Researcher: This site on a G-D-S-L family lipolytic protein from Acetobacter mixes charged and hydrophobic side chains with loops full of hydrogen-bonding groups. How does a binder cover such a surface while making up for the water it strips from the polar atoms?

The target sequence is: MAQHESHRDGLPAGDAVGQAKEQTSPDTQRDAQGCSVGVSGLGEGKTGGSAHEASQRDQVAFSGGASPSEEGAAAVRLPRVRQKLLAAEPLRVTLFGSSTTEGVGASSPATSYAGVFETCIRPYASGGLTVINRGIGGQGAAEMQARLPAVLADQPDLVIWQGGVNDPLTGVPLPRFEDMTRQDLQAICATGADVALMDLQWCRLLDECPAAPAFQAAVHAMGQALHLPVFPRLARMHAWGKELGVGREDLSPDGVHMYDFGYRLLGQAVADWVLTLAGIAQTRAIEP

The starting minibinder, 86 residues long, is: MTEREREALRQLQYLFNKTDIMILIVKANQEGREPTEEEVDELIDKLIEKMAEDELIFPEDIPSFEELKELYLEVAEDVANGRFLG

This is the structural model for those sequences.
Amino acid sequence: MAQHESHRDGLPAGDAVGQAKEQTSPDTQRDAQGCSVGVSGLGEGKTGGSAHEASQRDQVAFSGGASPSEEGAAAVRLPRVRQKLLAAEPLRVTLFGSSTTEGVGASSPATSYAGVFETCIRPYASGGLTVINRGIGGQGAAEMQARLPAVLADQPDLVIWQGGVNDPLTGVPLPRFEDMTRQDLQAICATGADVALMDLQWCRLLDECPAAPAFQAAVHAMGQALHLPVFPRLARMHAWGKELGVGREDLSPDGVHMYDFGYRLLGQAVADWVLTLAGIAQTRAIEP
Amino acid sequence: MTEREREALRQLQYLFNKTDIMILIVKANQEGREPTEEEVDELIDKLIEKMAEDELIFPEDIPSFEELKELYLEVAEDVANGRFLG
């Protein structure tokens, strides 16, 4: 506990509401549009649930407020998300990652990045929303690859991948991280799910890790090569620091994790970003 | 300072100490080794000194050398079992 000459924001709140996490495995039909480039050769028939067809429903009249609006699709990067939201069909999102995804440091599941993301998306998902949290703190590429079958079995419409943090901290060679992660992303894309990546956080531990910048660059390089969007968390956290007048430790208070304050910013920003990439007009929430 | 605020400070202090320990381990691991006993003891001494100089930390809330050594062992076990903080 060093240098506390200034006041702190971002300390965890003690008043979080605990919410039970839902975990279901319904059937869905998948489009490959979410990974519209290139790679189809991973022998994708290997996913166990790919034959299921989600019910297709006509668009019904939406009640106000939460209805997705229709916008031009010229730059849509998450077309399966768009399809599900506009048609009012059930949307399934798997959050696949390590401690950020698990929500380490959050006061409750509801105040974690995953909980905030779910809350922010729900008004737009009039056909139903399932968010499955597949975060396990401390895991690198090998452990995440071992869990890939569970991610595929979720039959998601969207996977948001978050990793590359633990690998440099434990000395995993960059090429090994790249090979395993590319395999995972290609397998998910082969199911027809939309895929998005999240890059590394801004924190003291990673700032002290000489290998971390190469992994940060590799996440972006893989996104570019596979034509997958990358949420630029590192850059966004720096920008939040400047915009809000706060420091790194306000956004990652223990030197690693984002806690309630950082997770609220992250969950809101990722939700807004997903809706933007899906071409869904957003009603900006005025926080109460 | 209220008791709730004091407890929150103790919790944050614990997590900061844990992160400094993790930094020691990460740096040693990138050199292909584990921290030496001397490196661990020196870090623990520095942590105690830093906490003692912090006006917000009550002296009776500063962990003992033995408590911080136990924290090091806990963190090292977590690292060895793949339970890193990221």

Modeller: The structures and outcomes here are all computed predictions, not laboratory measurements. At the start, the binder's first helix lies across target L205 and D254, with binder D20 and K27 forming salt bridges to target R204 and E208, respectively. Its C-terminal loop reaches target S98, S99, N166 and H257. Each trial is compared with the reference, the best design so far.

Researcher: The first trial is F16→I, in helix 1. What happens?

Modeller: F16 only grazes target R204, E249 and P253. With isoleucine, predicted affinity is much higher, and this becomes the reference. The binder shifts, setting I16 against target D254, L12 against target Y259 and T19 against target V256, while V26 and Q30 let go of target L169 and P168. The compact, branched side chain probably lets the helix sit more snugly.

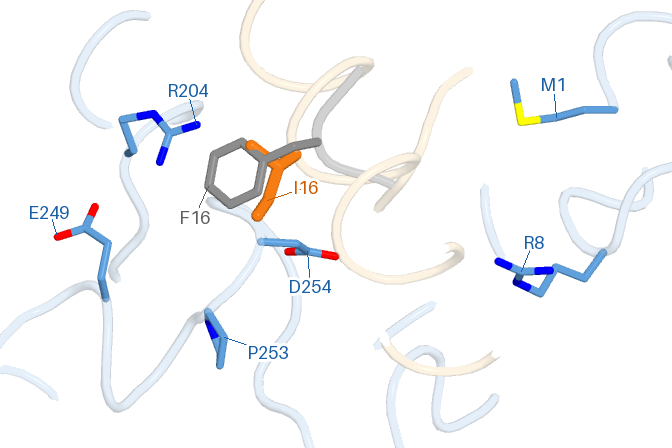
F16→I, with the old side chain gray, the new one orange and target residues, including R204, E249, P253 and D254, blue. Dashes in these pictures mark polar contacts in a single prediction; only those that persist from model to model count as bonds in the text.

Researcher: And I16→H at the same position?

Modeller: I16 rests on target D254. Histidine gives much lower predicted affinity, so isoleucine stays. H16 still touches D254 and adds a hydrogen bond to the target's P253 backbone, and binder V26 and Q30 regain their earlier contacts. Those gains do not explain the drop. Since both rings fare worse than isoleucine, the position seems to suit a compact aliphatic group.

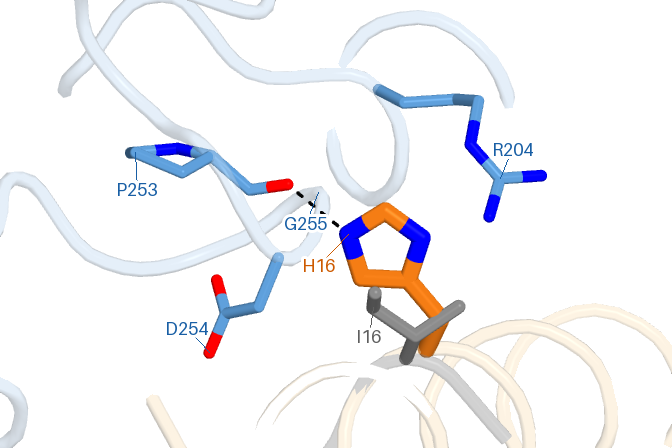
I16→H beside target R204, P253, D254 and G255.

Researcher: What about E74→A, in helix 3?

Modeller: E74 has no lasting contact with the target. Predicted affinity is about the same, and the reference stands. Alanine finds no partner either, although the pose moves and binder G86 loses a hydrogen bond to target S99.

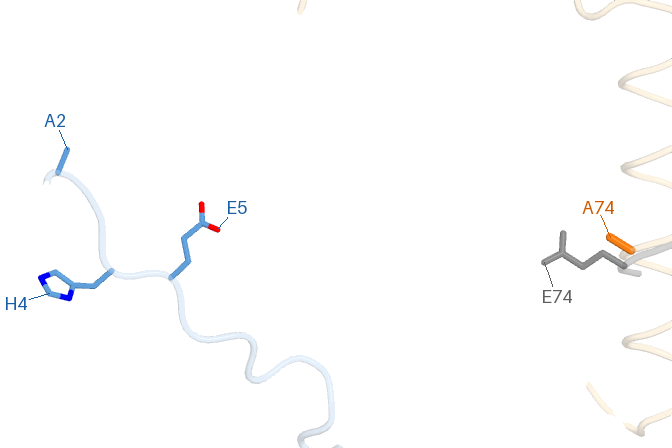
E74→A with target A2, H4 and E5.

Researcher: How does Q30→Y, in helix 1, fare?

Modeller: In the reference, Q30 lies against target P210. Predicted affinity is higher with tyrosine, so the mutation is carried forward. Y30 covers both target P210 and A211, while binder T19 meets target L205 and V26 returns to target L169. A broad ring plausibly suits this nonpolar patch better than an amide does, steadying the helix.

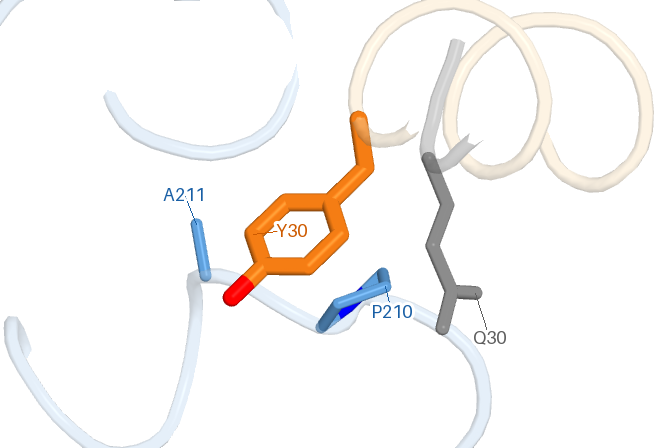
Q30→Y beside target P210 and A211.

Researcher: R83→D reverses a charge in the C-terminal loop. Does it matter?

Modeller: R83 just brushes target G138 and T170. The reversal leaves predicted affinity essentially unchanged and is not kept. The binder repositions, with D83 making no consistent contact, which suggests that the positive charge contributes little.

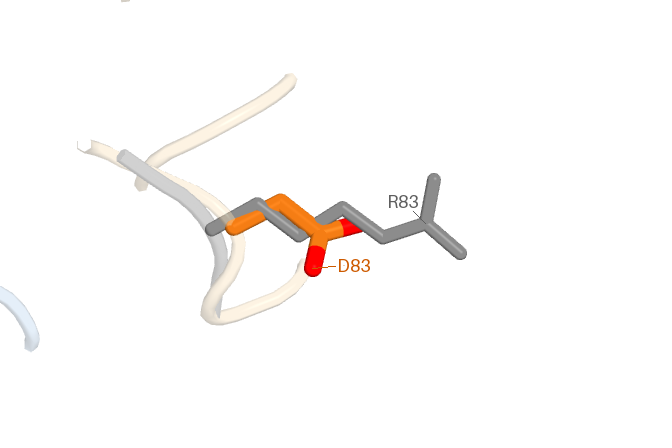
R83→D, with the old binder overlaid on the new pose and no target residue near enough to draw.

Researcher: What does Y14→K do in helix 1?

Modeller: Y14 has no regular partner on the target. Predicted affinity holds level, so tyrosine remains. Despite a change of pose, lysine is equally unengaged. Even the contacting helix has positions outside the interface.

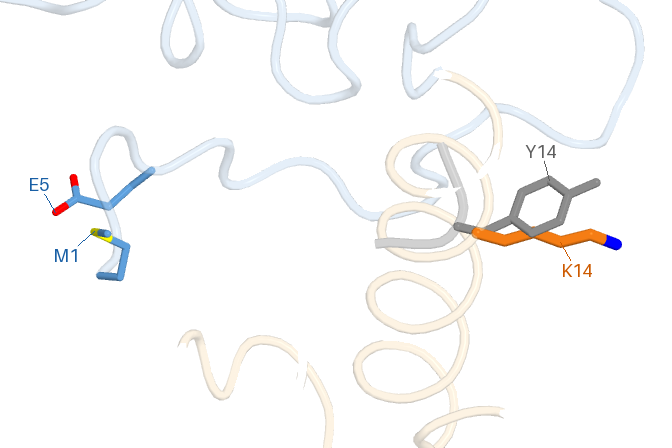
Y14→K with target M1 and E5.

Researcher: And Q11→E, a turn earlier?

Modeller: Q11 also lacks a stable target contact. There is no appreciable change in predicted affinity, and the reference is retained. The pose shifts, but the added negative charge finds nothing to pair with consistently.

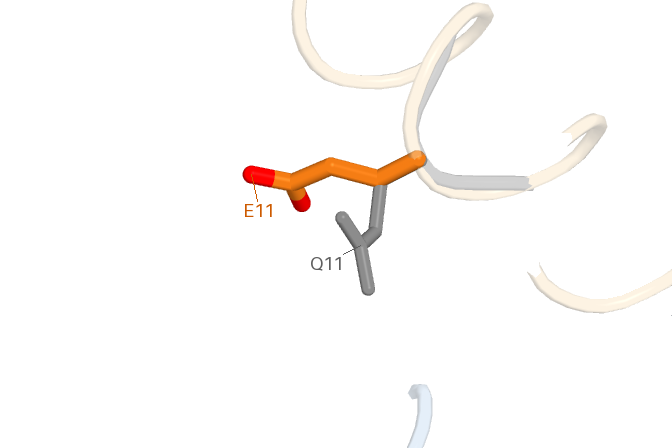
Q11→E, with the old binder superimposed on the new pose and no target residue within drawing range.

Researcher: Back in the loop, what about R83→K?

Modeller: The arginine has only its glancing contacts with target G138 and T170. Predicted affinity is similar with lysine, so R83 stays. K83 skims the same residues. Taken with the aspartate result, this implies that charge matters little here.

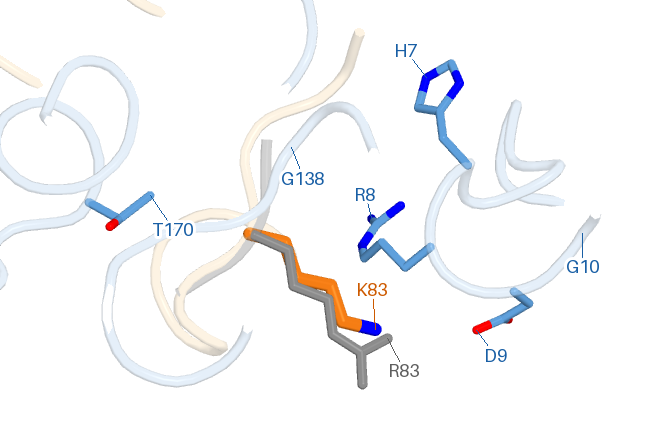
R83→K with target residues including R8, D9, G138 and T170.

Researcher: L85→I moves a side-chain branch in that loop. What follows?

Modeller: In this reference, L85 lightly touches target E5, G137, G138, N166 and H257. Predicted affinity hardly moves, and leucine is kept. In a shifted pose, I85 grazes target G138 and H257. Contacts this loose apparently do not distinguish the two isomers.

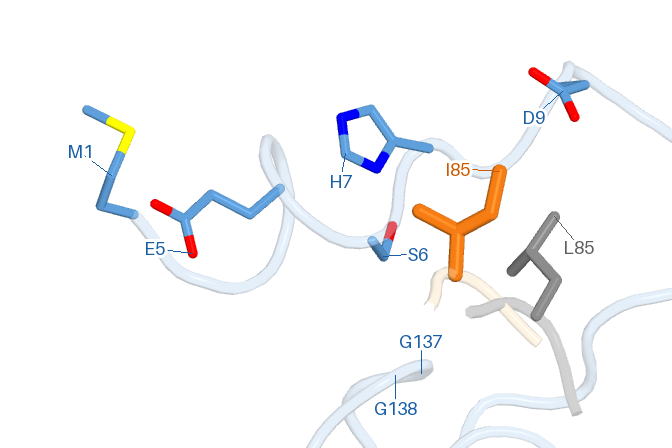
L85→I with target residues including E5, G137 and G138.

Researcher: How about Q11→I, in helix 1?

Modeller: The glutamine makes no persistent contact with the target. Predicted affinity stays about where it is, as does the reference. Isoleucine gains no foothold either, so polar, acidic and hydrophobic side chains all appear tolerated here.

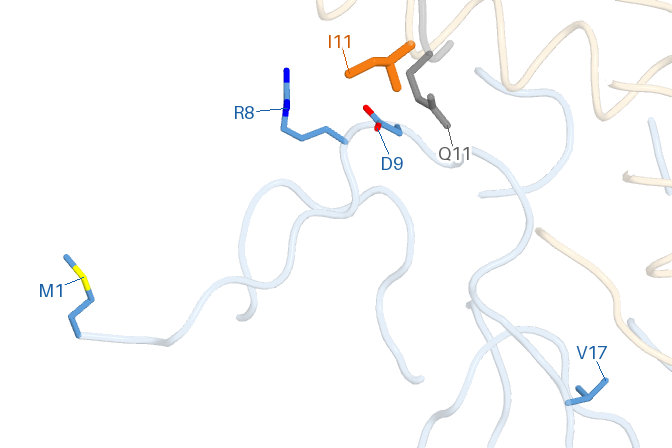
Q11→I with target M1, R8, D9 and V17.

Researcher: F84→G removes a ring from the loop. What is the result?

Modeller: F84 leans on target L205, and its backbone hydrogen-bonds to that of target G138. Glycine brings higher predicted affinity and joins the reference. The ring's packing is gone, but the G138 bond survives, and the backbones of binder L85 and G86 gain hydrogen bonds to target N166 and S98, respectively. Less bulk or greater flexibility probably lets the tail settle against these polar groups.

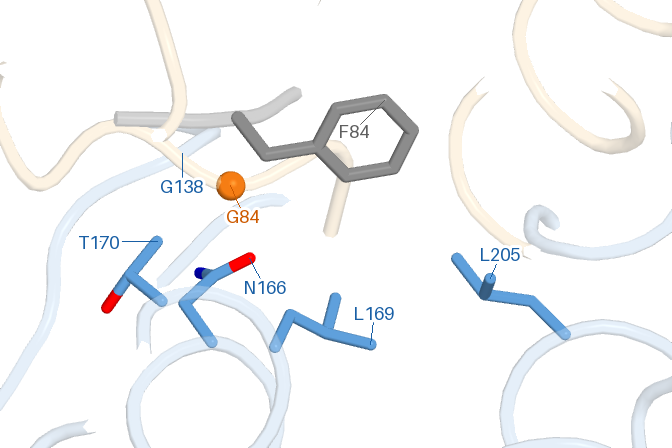
F84→G among target G138, N166, L169, T170 and L205.

Researcher: What happens with L15→Y, in helix 1?

Modeller: L15 sits against target D254. Predicted affinity is comparable, so the mutation is set aside. Y15 keeps that contact and reaches target P12, V104 and H257. Binder M22 also meets target L169, and Y30 both touches target P168 and hydrogen-bonds to its backbone. The contacts do not explain why this wider footprint brings no benefit.

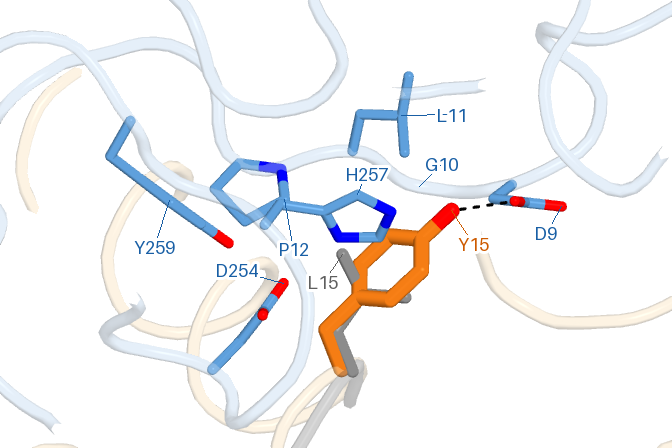
L15→Y with target residues including P12, D254, H257 and Y259.

Researcher: And G82→I, in the loop?

Modeller: G82 makes faint contact with target G138, E143 and T170. Predicted affinity is lower with isoleucine, so glycine stays. The pose changes, and binder I82 and R83 press against target T170. Meanwhile G84 loses its bond to target G138, and L85 loses both its bond to target N166 and its packing with target L205. The bulkier, stiffer residue may pull the tail out of register.

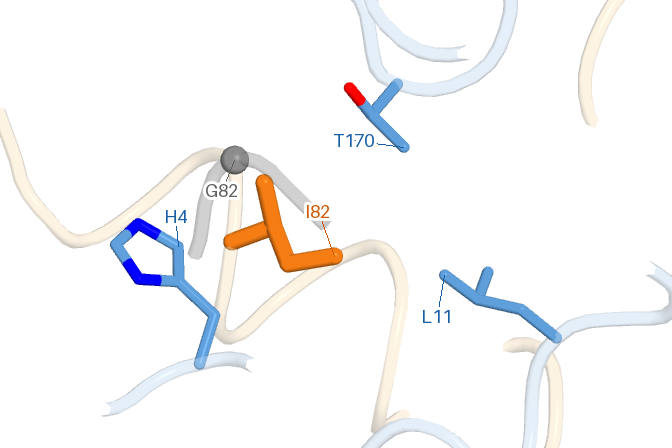
G82→I with target H4, L11 and T170.

Researcher: What does G86→E do at the C-terminus?

Modeller: G86 uses its backbone to hydrogen-bond with target S98, S99 and N166. Predicted affinity is little changed, and the reference keeps glycine. In a shifted pose, E86 preserves those bonds, adds others to target S98, S99, T100, G138 and Q162, and nestles against target S99, V165 and V256. The cost of removing water from its carboxylate may offset these gains.

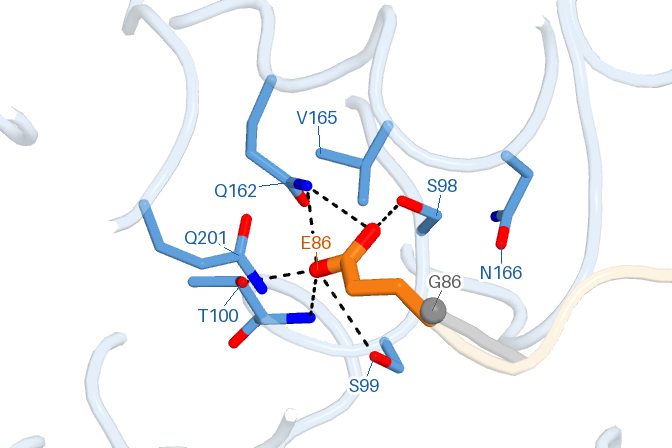
G86→E among target residues including S98, S99, T100, Q162, V165 and N166.

Researcher: How does L15→D, in helix 1, compare?

Modeller: The leucine contacts target D254. Aspartate yields roughly equal predicted affinity and is not adopted. D15 still touches D254, bringing like charges together, and binder I23 loses contact with target R204. The contacts leave the lack of a penalty unexplained, but with tyrosine also tolerated, this position looks permissive.

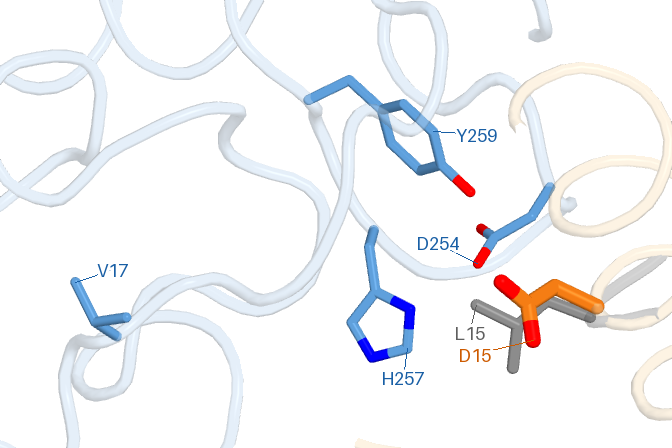
L15→D with target V17, D254, H257 and Y259.

Researcher: Which design is best overall?

Modeller: The one carrying F16→I + Q30→Y + F84→G. Its predicted affinity is much higher than the starting design's, and its interface is modelled with confidence, though whether it really binds is unknown.

Its sequence is: MTEREREALRQLQYLINKTDIMILIVKANYEGREPTEEEVDELIDKLIEKMAEDELIFPEDIPSFEELKELYLEVAEDVANGRGLG

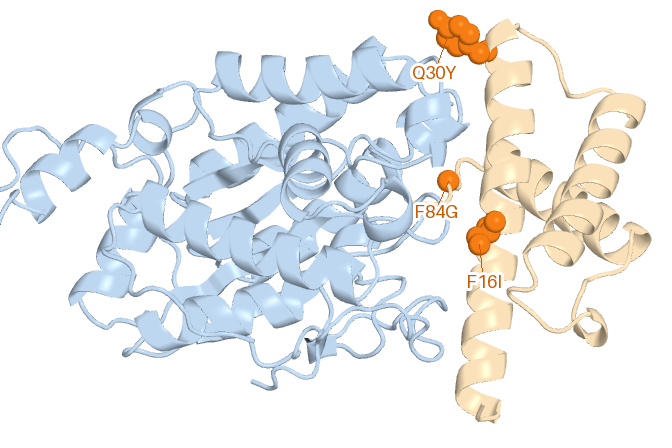
The whole final complex, with the target pale blue, the binder pale orange and side chains that differ from the start as orange spheres.

Researcher: So what does this target want from a binder?

Modeller: The predictions favor a closely fitted helix and a flexible tail. On the helix, they favor compact, aliphatic I16 against target D254 and aromatic Y30 over target P210 and A211. Hydrophobic binder L12 meets target Y259, while M22, I23 and V26 cover the patch around target L205 and L169. Binder T19 hydrogen-bonds to the target's D254 backbone, and D20 and K27 complement the charges of target R204 and E208. These supporting positions are never varied, so their value is inferred from contacts alone.

In the tail, the predictions favor glycine at binder positions 82 and 84, with the backbone of residues 84 to 86 bonding to target G138, N166, H257, S98 and S99. They argue against phenylalanine or histidine at position 16, and against bulky side chains at 82 or 84. Binder positions 11, 14, 15, 74, 83, 85 and 86 tolerate the substitutions tried, and extra contacts alone do not ensure higher predicted affinity.